The target is a phage protein.

Target sequence: MENMTKTEMANVLAILLGMQGMEGQLMKMSIPAMQAMYNSLNKNAMAFNLAKQQERFAKEHQATAERRAASFEREVKHLKGKK

Starting binder sequence: SRMIRKLRRAIRILEEIEELFDRDGSSPNEAFSDRFMEKMDEFITIAAELEKEVEAAAASSSSSSSSELEVILDIIDALILKALILLFRFARAR

Here is the predicted structure of the unmutated complex.
């Protein structure tokens, strides 16, 4: 984990993300970003694997995030306040 | 607030990644792949920094404001997961 080289991290991430053969692309990322990706994949392994198997769950999560972002924008709009 | 501005910036970058992927992702060349990965690195770095800031604020705060910080953490976590799903889809498009 903490003893991993950048190359070892790229190899592990490629397997987890289904990016075998793209380790060179992953090597272009910063080490902090690779660590954050690794941590997120470990924390959310079941959710990520479900999303891979069922495109519908990925679509529903995207739609929910978009609704929350839209609600957030409406809150900022209320700060216009004059109406 | 500064946390809300950072969160909005992270959301904006992820939207830009999605737009880039929708436009050019079906036939990715090396220039597209480099741009996509560069934007992904920027997004994940900002999201991870924000997550650490919120966790530190929650650890310093002993009581009632921690539930709001937990909501922000859930949002950040969902955004990072969405980015990872985009990475998976990018890999399949190649």
């Amino acid at each position: 984990m903490e003893n991993m080289t950048k190359t070892e991290m790229a190899n592990v991430l490629a397997i987890l993300l289904g990016m075998q053969g793209m380790e060179g692309q992953l090597m272009k990322m910063s080490i902090p970003a690779m660590q954050a990706m690794y941590n997120s994949l470990n924390k959310n392994a079941m959710a990520f694997n479900l999303a891979k198997q069922q495109e519908r769950f990925a679509k529903e999560h995207q739609a929910t995030a978009e609704r929350r972002a839209a609600s957030f924008e409406r809150e900022v709009k209320h700060l216009k306040g004059k109406k | 607030s500064r946390m809300i501005r950072k969160l909005r910036r992270a959301i904006r970058i992820l939207e830009e990644i999605e737009e880039l992927f929708d436009r050019d992702g079906s036939s990715p060349n090396e220039a597209f792949s480099d741009r996509f990965m560069e934007k992904m690195d920027e997004f994940i770095t900002i999201a991870a920094e924000l997550e650490k800031e919120v966790e530190a604020a929650a650890a310093s705060s002993s009581s009632s404001s921690s539930s709001e910080l937990e909501v922000i953490l859930d949002i950040i976590d969902a955004l990072i997961l969405k980015a990872l799903i985009l990475l998976f889809r990018f890999a399949r498009a190649r």

All structures and binding outcomes here are computed predictions, with no affinity measurements behind them.

## Mutant 1: L81R+K82M

L81R+K82M is predicted to be very harmful relative to the starting binder, which remains the template, the best design so far. In the binder's third helix, L81 rests against target F48, while K82 has no steady partner. The mutant cannot be placed reliably on the target. A charged arginine may suit that aromatic surface poorly, although K82M could also contribute.

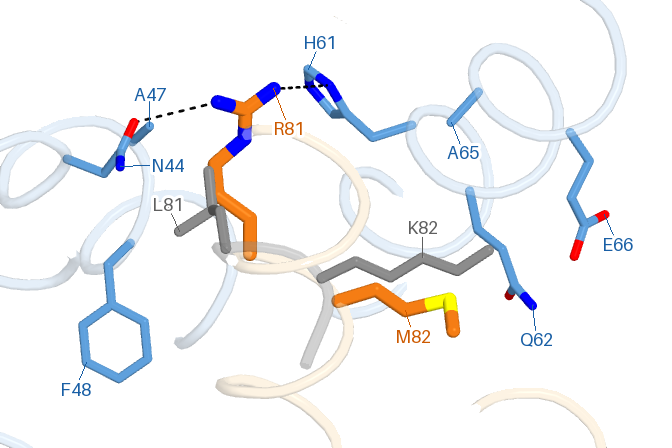
Binder L81R+K82M near target N44, A47 and F48, with old side chains gray, new ones orange and target residues blue. Throughout, dashed lines are the polar contacts of just the one model drawn; only those that persist from model to model count as bonds in the text.

## Mutant 2: T45W+F88K

T45W+F88K is also predicted to be very harmful and is discarded. Binder T45, in the second helix, only grazes target S30 and A33, whereas binder F88, in the third, lies against target F48 and K52. Again, no reliable binding arrangement emerges. Tryptophan may crowd the interface, or lysine may bring an unwelcome positive charge near target K52.

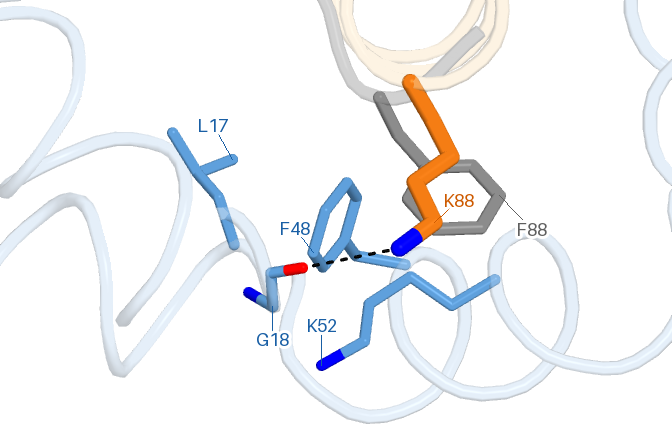
Binder F88K with target L17, G18, F48 and K52.

## Mutant 3: L84M+I85T

The pair L84M+I85T is predicted to be harmless but no improvement, so the template stands. Methionine, flexible and nonpolar, keeps binder L84's contacts with target L17, M37, S40, L41 and F48. The smaller, more polar threonine only brushes target F48 and A51, which binder I85 covers. Some loosening there appears tolerable.

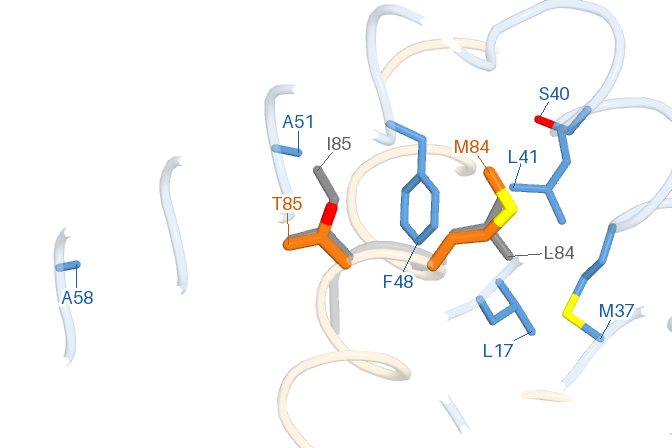
Binder L84M+I85T with target L17, M37, L41, F48 and A51.

## Mutant 4: L81V+A91G

L81V+A91G is predicted to be helpful and becomes the template. Binder position 81 trades target F48 for N44 and A47, while position 91, near the end of the third helix, goes from resting on target M19 to skimming G18, M19 and M22. Elsewhere, binder E51 and E55 gain salt bridges to target K43, although binder D77 loses its hydrogen bond to target N44. Smaller side chains may let the helices settle differently, but neither mutation can be credited alone.

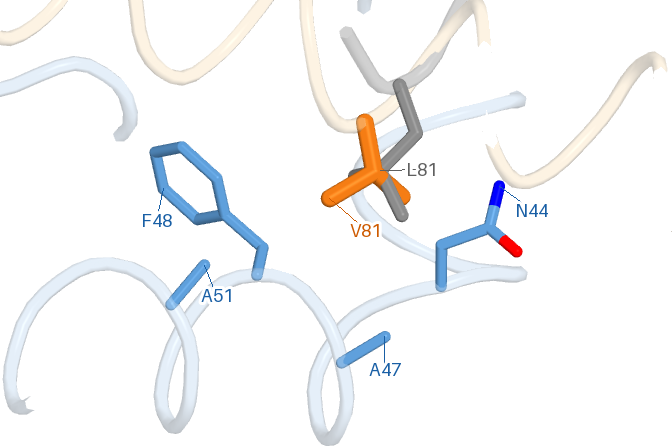
Binder L81V with target N44, A47, F48 and A51.

## Mutant 5: G91D+R94A

With G91D+R94A, the change is predicted to be neutral, and the template is retained. Binder D91 reaches target M19 and M22 more fully than glycine does, while shortening the binder's terminal R94 removes its contact with target M22. The gain and loss may offset each other, or neither may matter much.

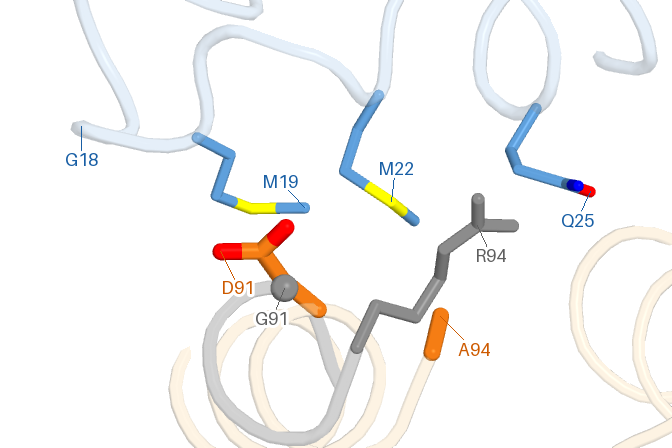
Binder G91D+R94A with target G18, M19, M22 and Q25.

## Mutant 6: D41N+I44T

D41N+I44T, in the binder's second helix, is predicted to be strongly harmful and is rejected. Binder D41 hydrogen-bonds to both the backbone and side chain of target S30; asparagine keeps only the backbone bond. Binder T44 retains isoleucine's contacts with target A33 and M37 and adds M29, but brings a hydroxyl to a nonpolar patch. The salt bridges from binder E51 and E55 to target K43 also disappear. Weaker hydrogen bonding, poorer hydrophobic burial or both could be responsible.

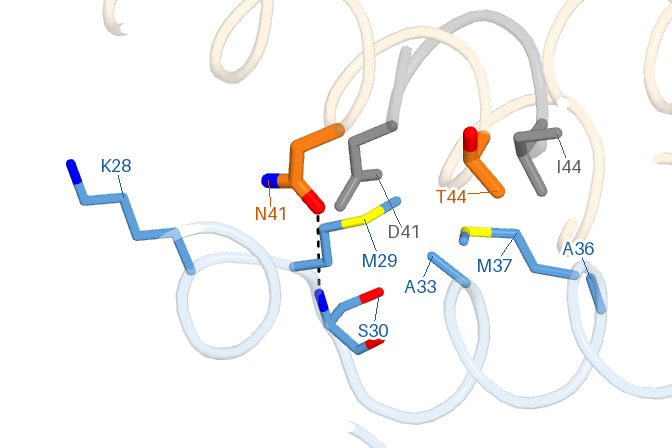
Binder D41N+I44T with target M29, S30, A33 and M37.

## Mutant 7: E30Q+F90L

The combination E30Q+F90L is predicted to be helpful and is carried forward as the template. Binder E30 lies at the fringe of the interface near target K28, and the uncharged glutamine lightly touches target Q25 as well. Binder L90 keeps phenylalanine's contact with target M22 but gives up M19. These contacts do not explain the gain.

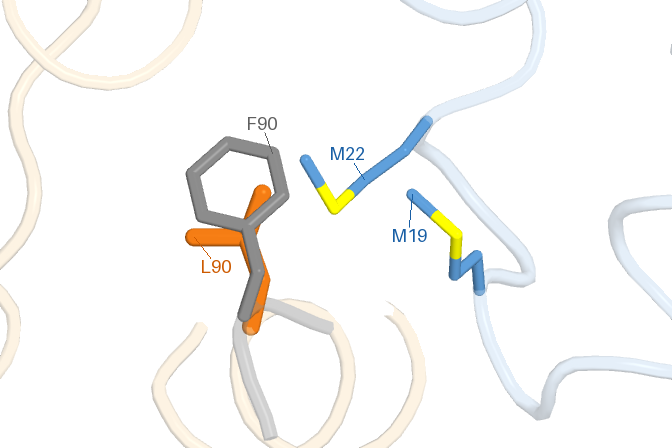
Binder F90L with target M19 and M22.

## Mutant 8: I85L+R89Q

I85L+R89Q is predicted to be harmless, without displacing the template. Binder L85 still meets target A51 and K52 but loses isoleucine's contact with F48. Binder Q89 stays against target E55 but cannot form arginine's salt bridge. Binder R92 now pairs with that glutamate instead, which may compensate.

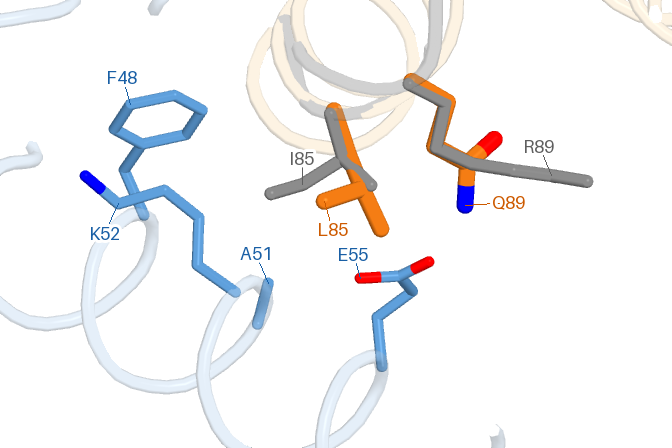
Binder I85L+R89Q with target F48, A51, K52 and E55.

## Mutant 9: Q30F+E55R

Q30F+E55R is predicted to be neutral and is not adopted. Binder F30 loses glutamine's faint contacts with target Q25 and K28. Binder E55 only grazes target K43 in this template, and arginine puts a like charge beside that lysine. Both positions seem peripheral, perhaps exposed enough for water to screen the repulsion.

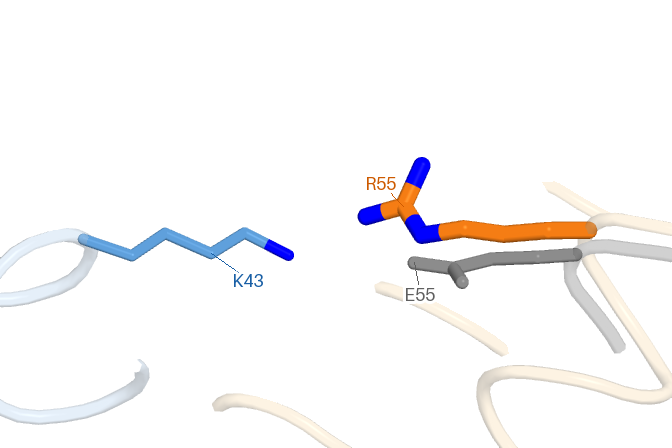
Binder E55R with target K43.

## Mutant 10: M37I+R92Q

The template also stays after M37I+R92Q, which is predicted to be harmless. In the binder's second helix, M37 lies against target Q25, L26 and M29; the shorter isoleucine no longer reaches L26. Binder Q92 removes arginine's positive charge from beside target K59 and hydrogen-bonds to the backbone of target G18. That looks favorable, yet the pair yields no net gain.

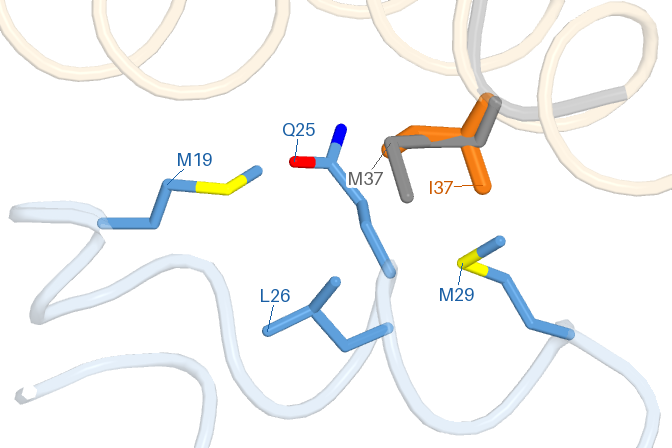
Binder M37I with target M19, Q25, L26 and M29.

## Mutant 11: M37I+L84A

M37I+L84A is predicted to be neutral, leaving the template in place. Binder I37 again misses target L26. Cutting binder L84 back to alanine loses target L17 and L41 but keeps M37 and F48. Binder I80 now meets target M37 and S40, so a neighbor may partly cover for the missing leucine.

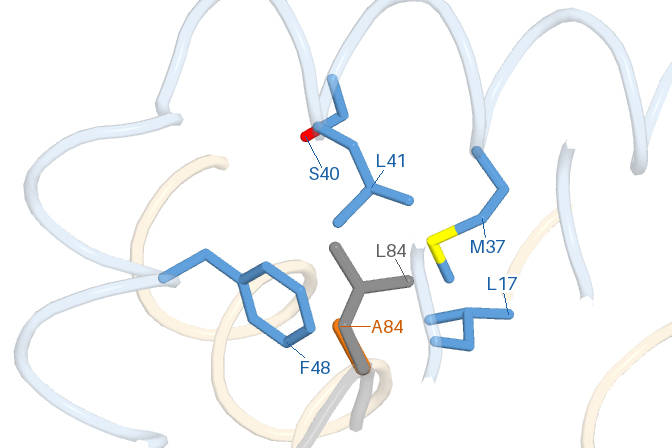
Binder L84A with target L17, M37, S40, L41 and F48.

## Mutant 12: I85G+F88M

I85G+F88M is predicted to be severely harmful and is dropped. Binder I85 spans target F48, A51 and K52, whereas glycine scarcely reaches F48. Binder position 88 shifts from target K52 to L17 and F48, and binder E51 loses its salt bridge to target K43. Since threonine and leucine are tolerated at 85, glycine may remove too much surface or destabilize the helix. Losing the aromatic ring at 88 may matter too.

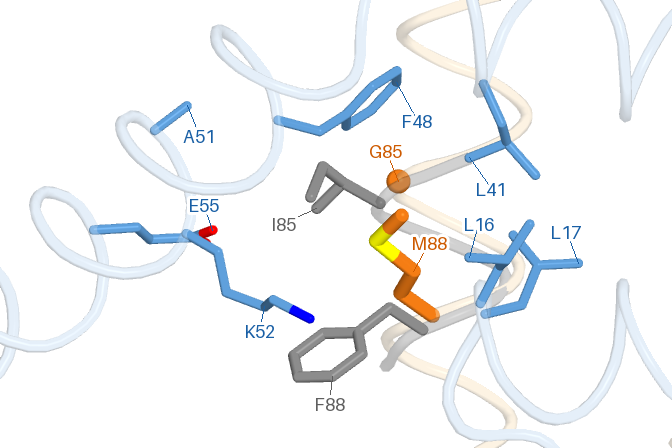
Binder I85G+F88M with target L17, F48, A51 and K52.

## Mutant 13: F88H+R92Y

The pair F88H+R92Y is predicted to be harmful, so the template is kept. Binder H88 preserves phenylalanine's contact with target K52 and adds a hydrogen bond to the backbone of target L17. Binder Y92 removes the like charge near target K59 but makes only glancing contact with it and G18. These apparently benign changes leave the decline unexplained.

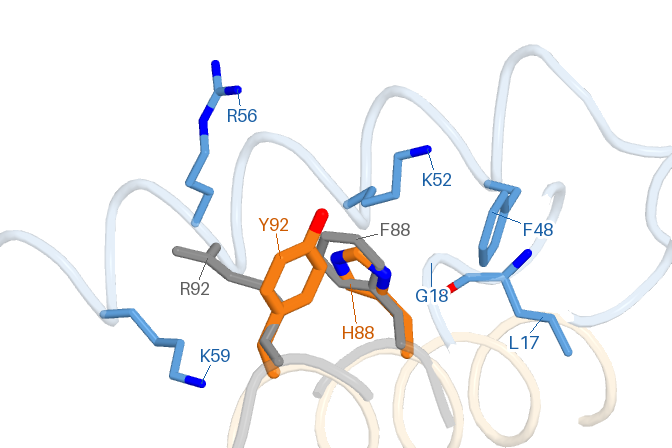
Binder F88H+R92Y with target L17, G18, K52 and K59.

## Mutant 14: S33Y+D77N

S33Y+D77N is predicted to be helpful and takes over as the template. Binder S33, in the second helix, hardly reaches target M22 and Q25, while tyrosine lies against both. Binder N77 gives up aspartate's salt bridge to target K43 and only brushes N44. Binder I44 also gains target A36, and binder L87 gains target M37. The ring's added surface is a plausible source of the benefit, though it is not tested alone.

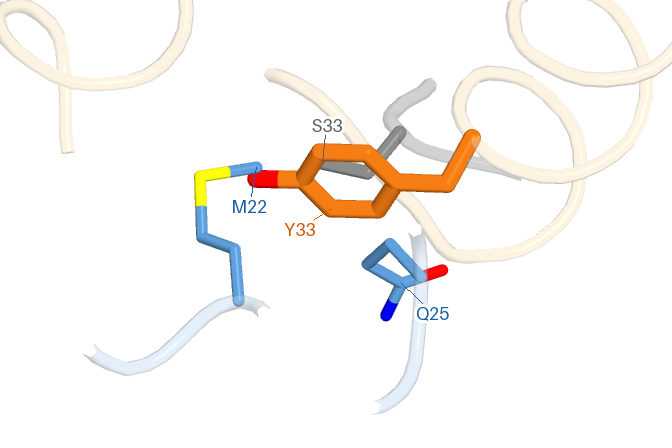
Binder S33Y with target M22 and Q25.

## Mutant 15: E51W+F88Y

E51W+F88Y is predicted to be harmful and is set aside. Binder W51 touches target K43 but cannot replace glutamate's salt bridge. Binder F88 meets target F48 and K52 in this template; tyrosine keeps K52 but exchanges F48 for E55. Either the lost charge pair or the lost aromatic contact could account for the result.

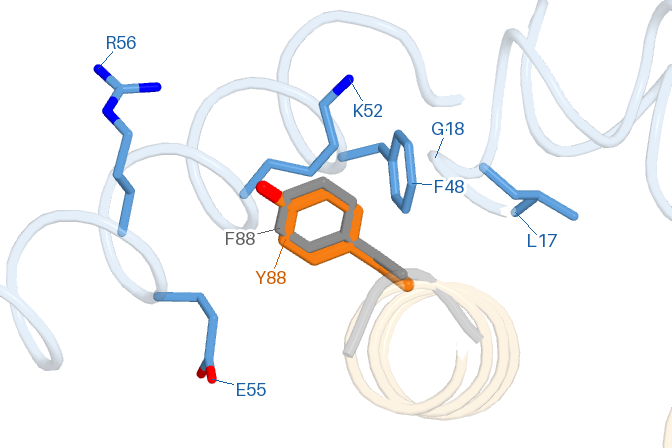
Binder F88Y with target F48, K52 and E55.

## Mutant 16: L84A+F88H

Together, L84A+F88H are predicted to be neutral, and the template is unchanged. Binder A84 retains only target F48, losing L17, M37 and L41. Binder H88 keeps target F48 and K52 and again hydrogen-bonds to the backbone of target L17. Histidine can therefore serve here, suggesting that the decline in mutant 13 depends on R92Y or on the surrounding residues.

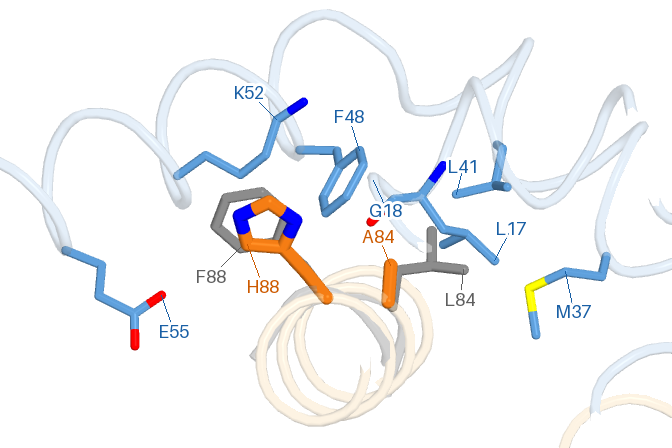
Binder L84A+F88H with target L17, M37, L41, F48 and K52.

## Mutant 17: L84A+R94N

L84A+R94N is predicted to be harmless but is not carried forward. Binder A84 again keeps only target F48, while binder I80 picks up target S40. At the binder's tip, asparagine touches target M22 as arginine does. Despite leucine's extensive contacts, its bulk at 84 appears dispensable.

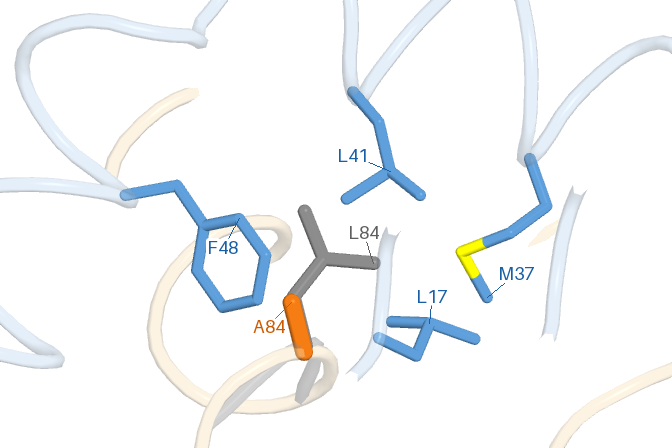
Binder L84A with target L17, M37, L41 and F48.

## Mutant 18: I80N+G91D

I80N+G91D is predicted to be very harmful and is rejected. At binder position 80, isoleucine and asparagine both merely skim target S40 and N44. Binder D91 rests on target M19, which glycine only grazes, and binder E55 loses its salt bridge to target K43. Because G91D is tolerated in mutant 5, suspicion falls on I80N: asparagine favors helices less and might disturb the binder's own packing. The template and accompanying mutation differ, however, so this remains an inference.

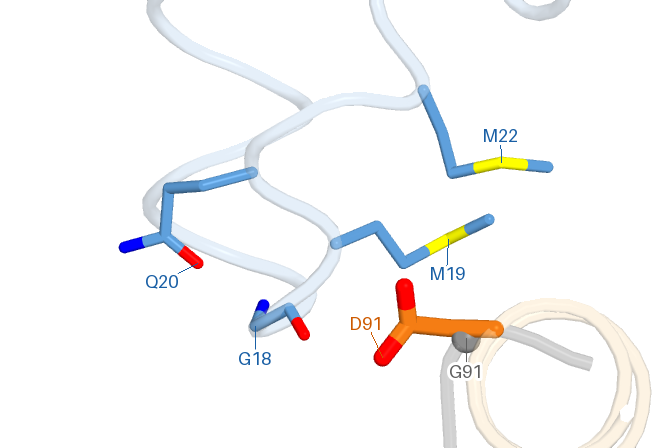
Binder G91D with target G18, M19, Q20 and M22.

## The final design

The best design is mutant 14, which carries E30Q+S33Y+D77N+L81V+F90L+A91G. It is predicted to bind far better than the starting binder, and its interface is modelled with confidence.

Final binder sequence: SRMIRKLRRAIRILEEIEELFDRDGSSPNQAFYDRFMEKMDEFITIAAELEKEVEAAAASSSSSSSSELEVILDIINALIVKALILLFRLGRAR

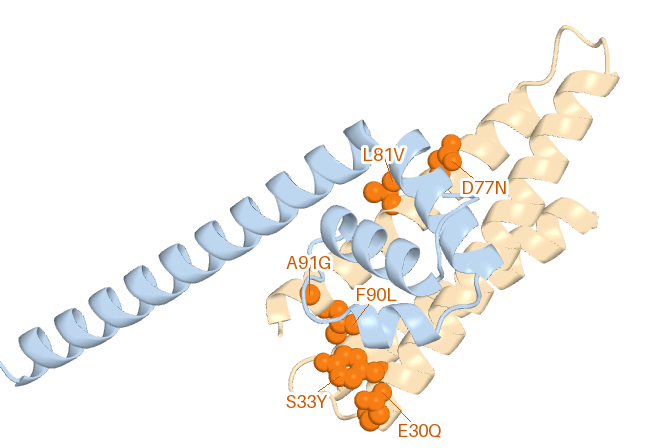
The final complex, with the target pale blue, the binder pale orange and side chains that differ from the start as orange spheres.

## What this target wants

The predictions favor two binder helices presenting a mostly nonpolar face, supported by a few polar contacts. Because mutations come in pairs, individual preferences are tentative.

On the second helix, they favor tyrosine at 33 against target M22 and Q25, and methionine or isoleucine at 37 against target M29. Binder D41, hydrogen-bonded to target S30, and I44, against target A33, A36 and M37, are best kept together. Acidic residues at binder 34 and 51 complement target K28 and K43, respectively, while binder 30 and 55 are more permissive.

On the third helix, the predictions favor a compact valine at 81 against target N44 and A47, a side chain such as isoleucine at 85 by target A51, and phenylalanine at 88 against target F48 and K52. Binder L84 and L87 cover the patch around target L17 and M37, although 84 also accepts methionine or alanine. Leucine at 90 and glycine at 91 fit beside the target's M19 and M22 loop.

The changes to avoid, each seen in a pair predicted to be harmful, are a positive charge at binder 81 or 88, glycine at 85, asparagine at 80, and tryptophan at 45 or 51. Replacing F88 is generally risky, with histidine tolerated in only one setting. Extra contacts alone are no assurance of better predicted binding.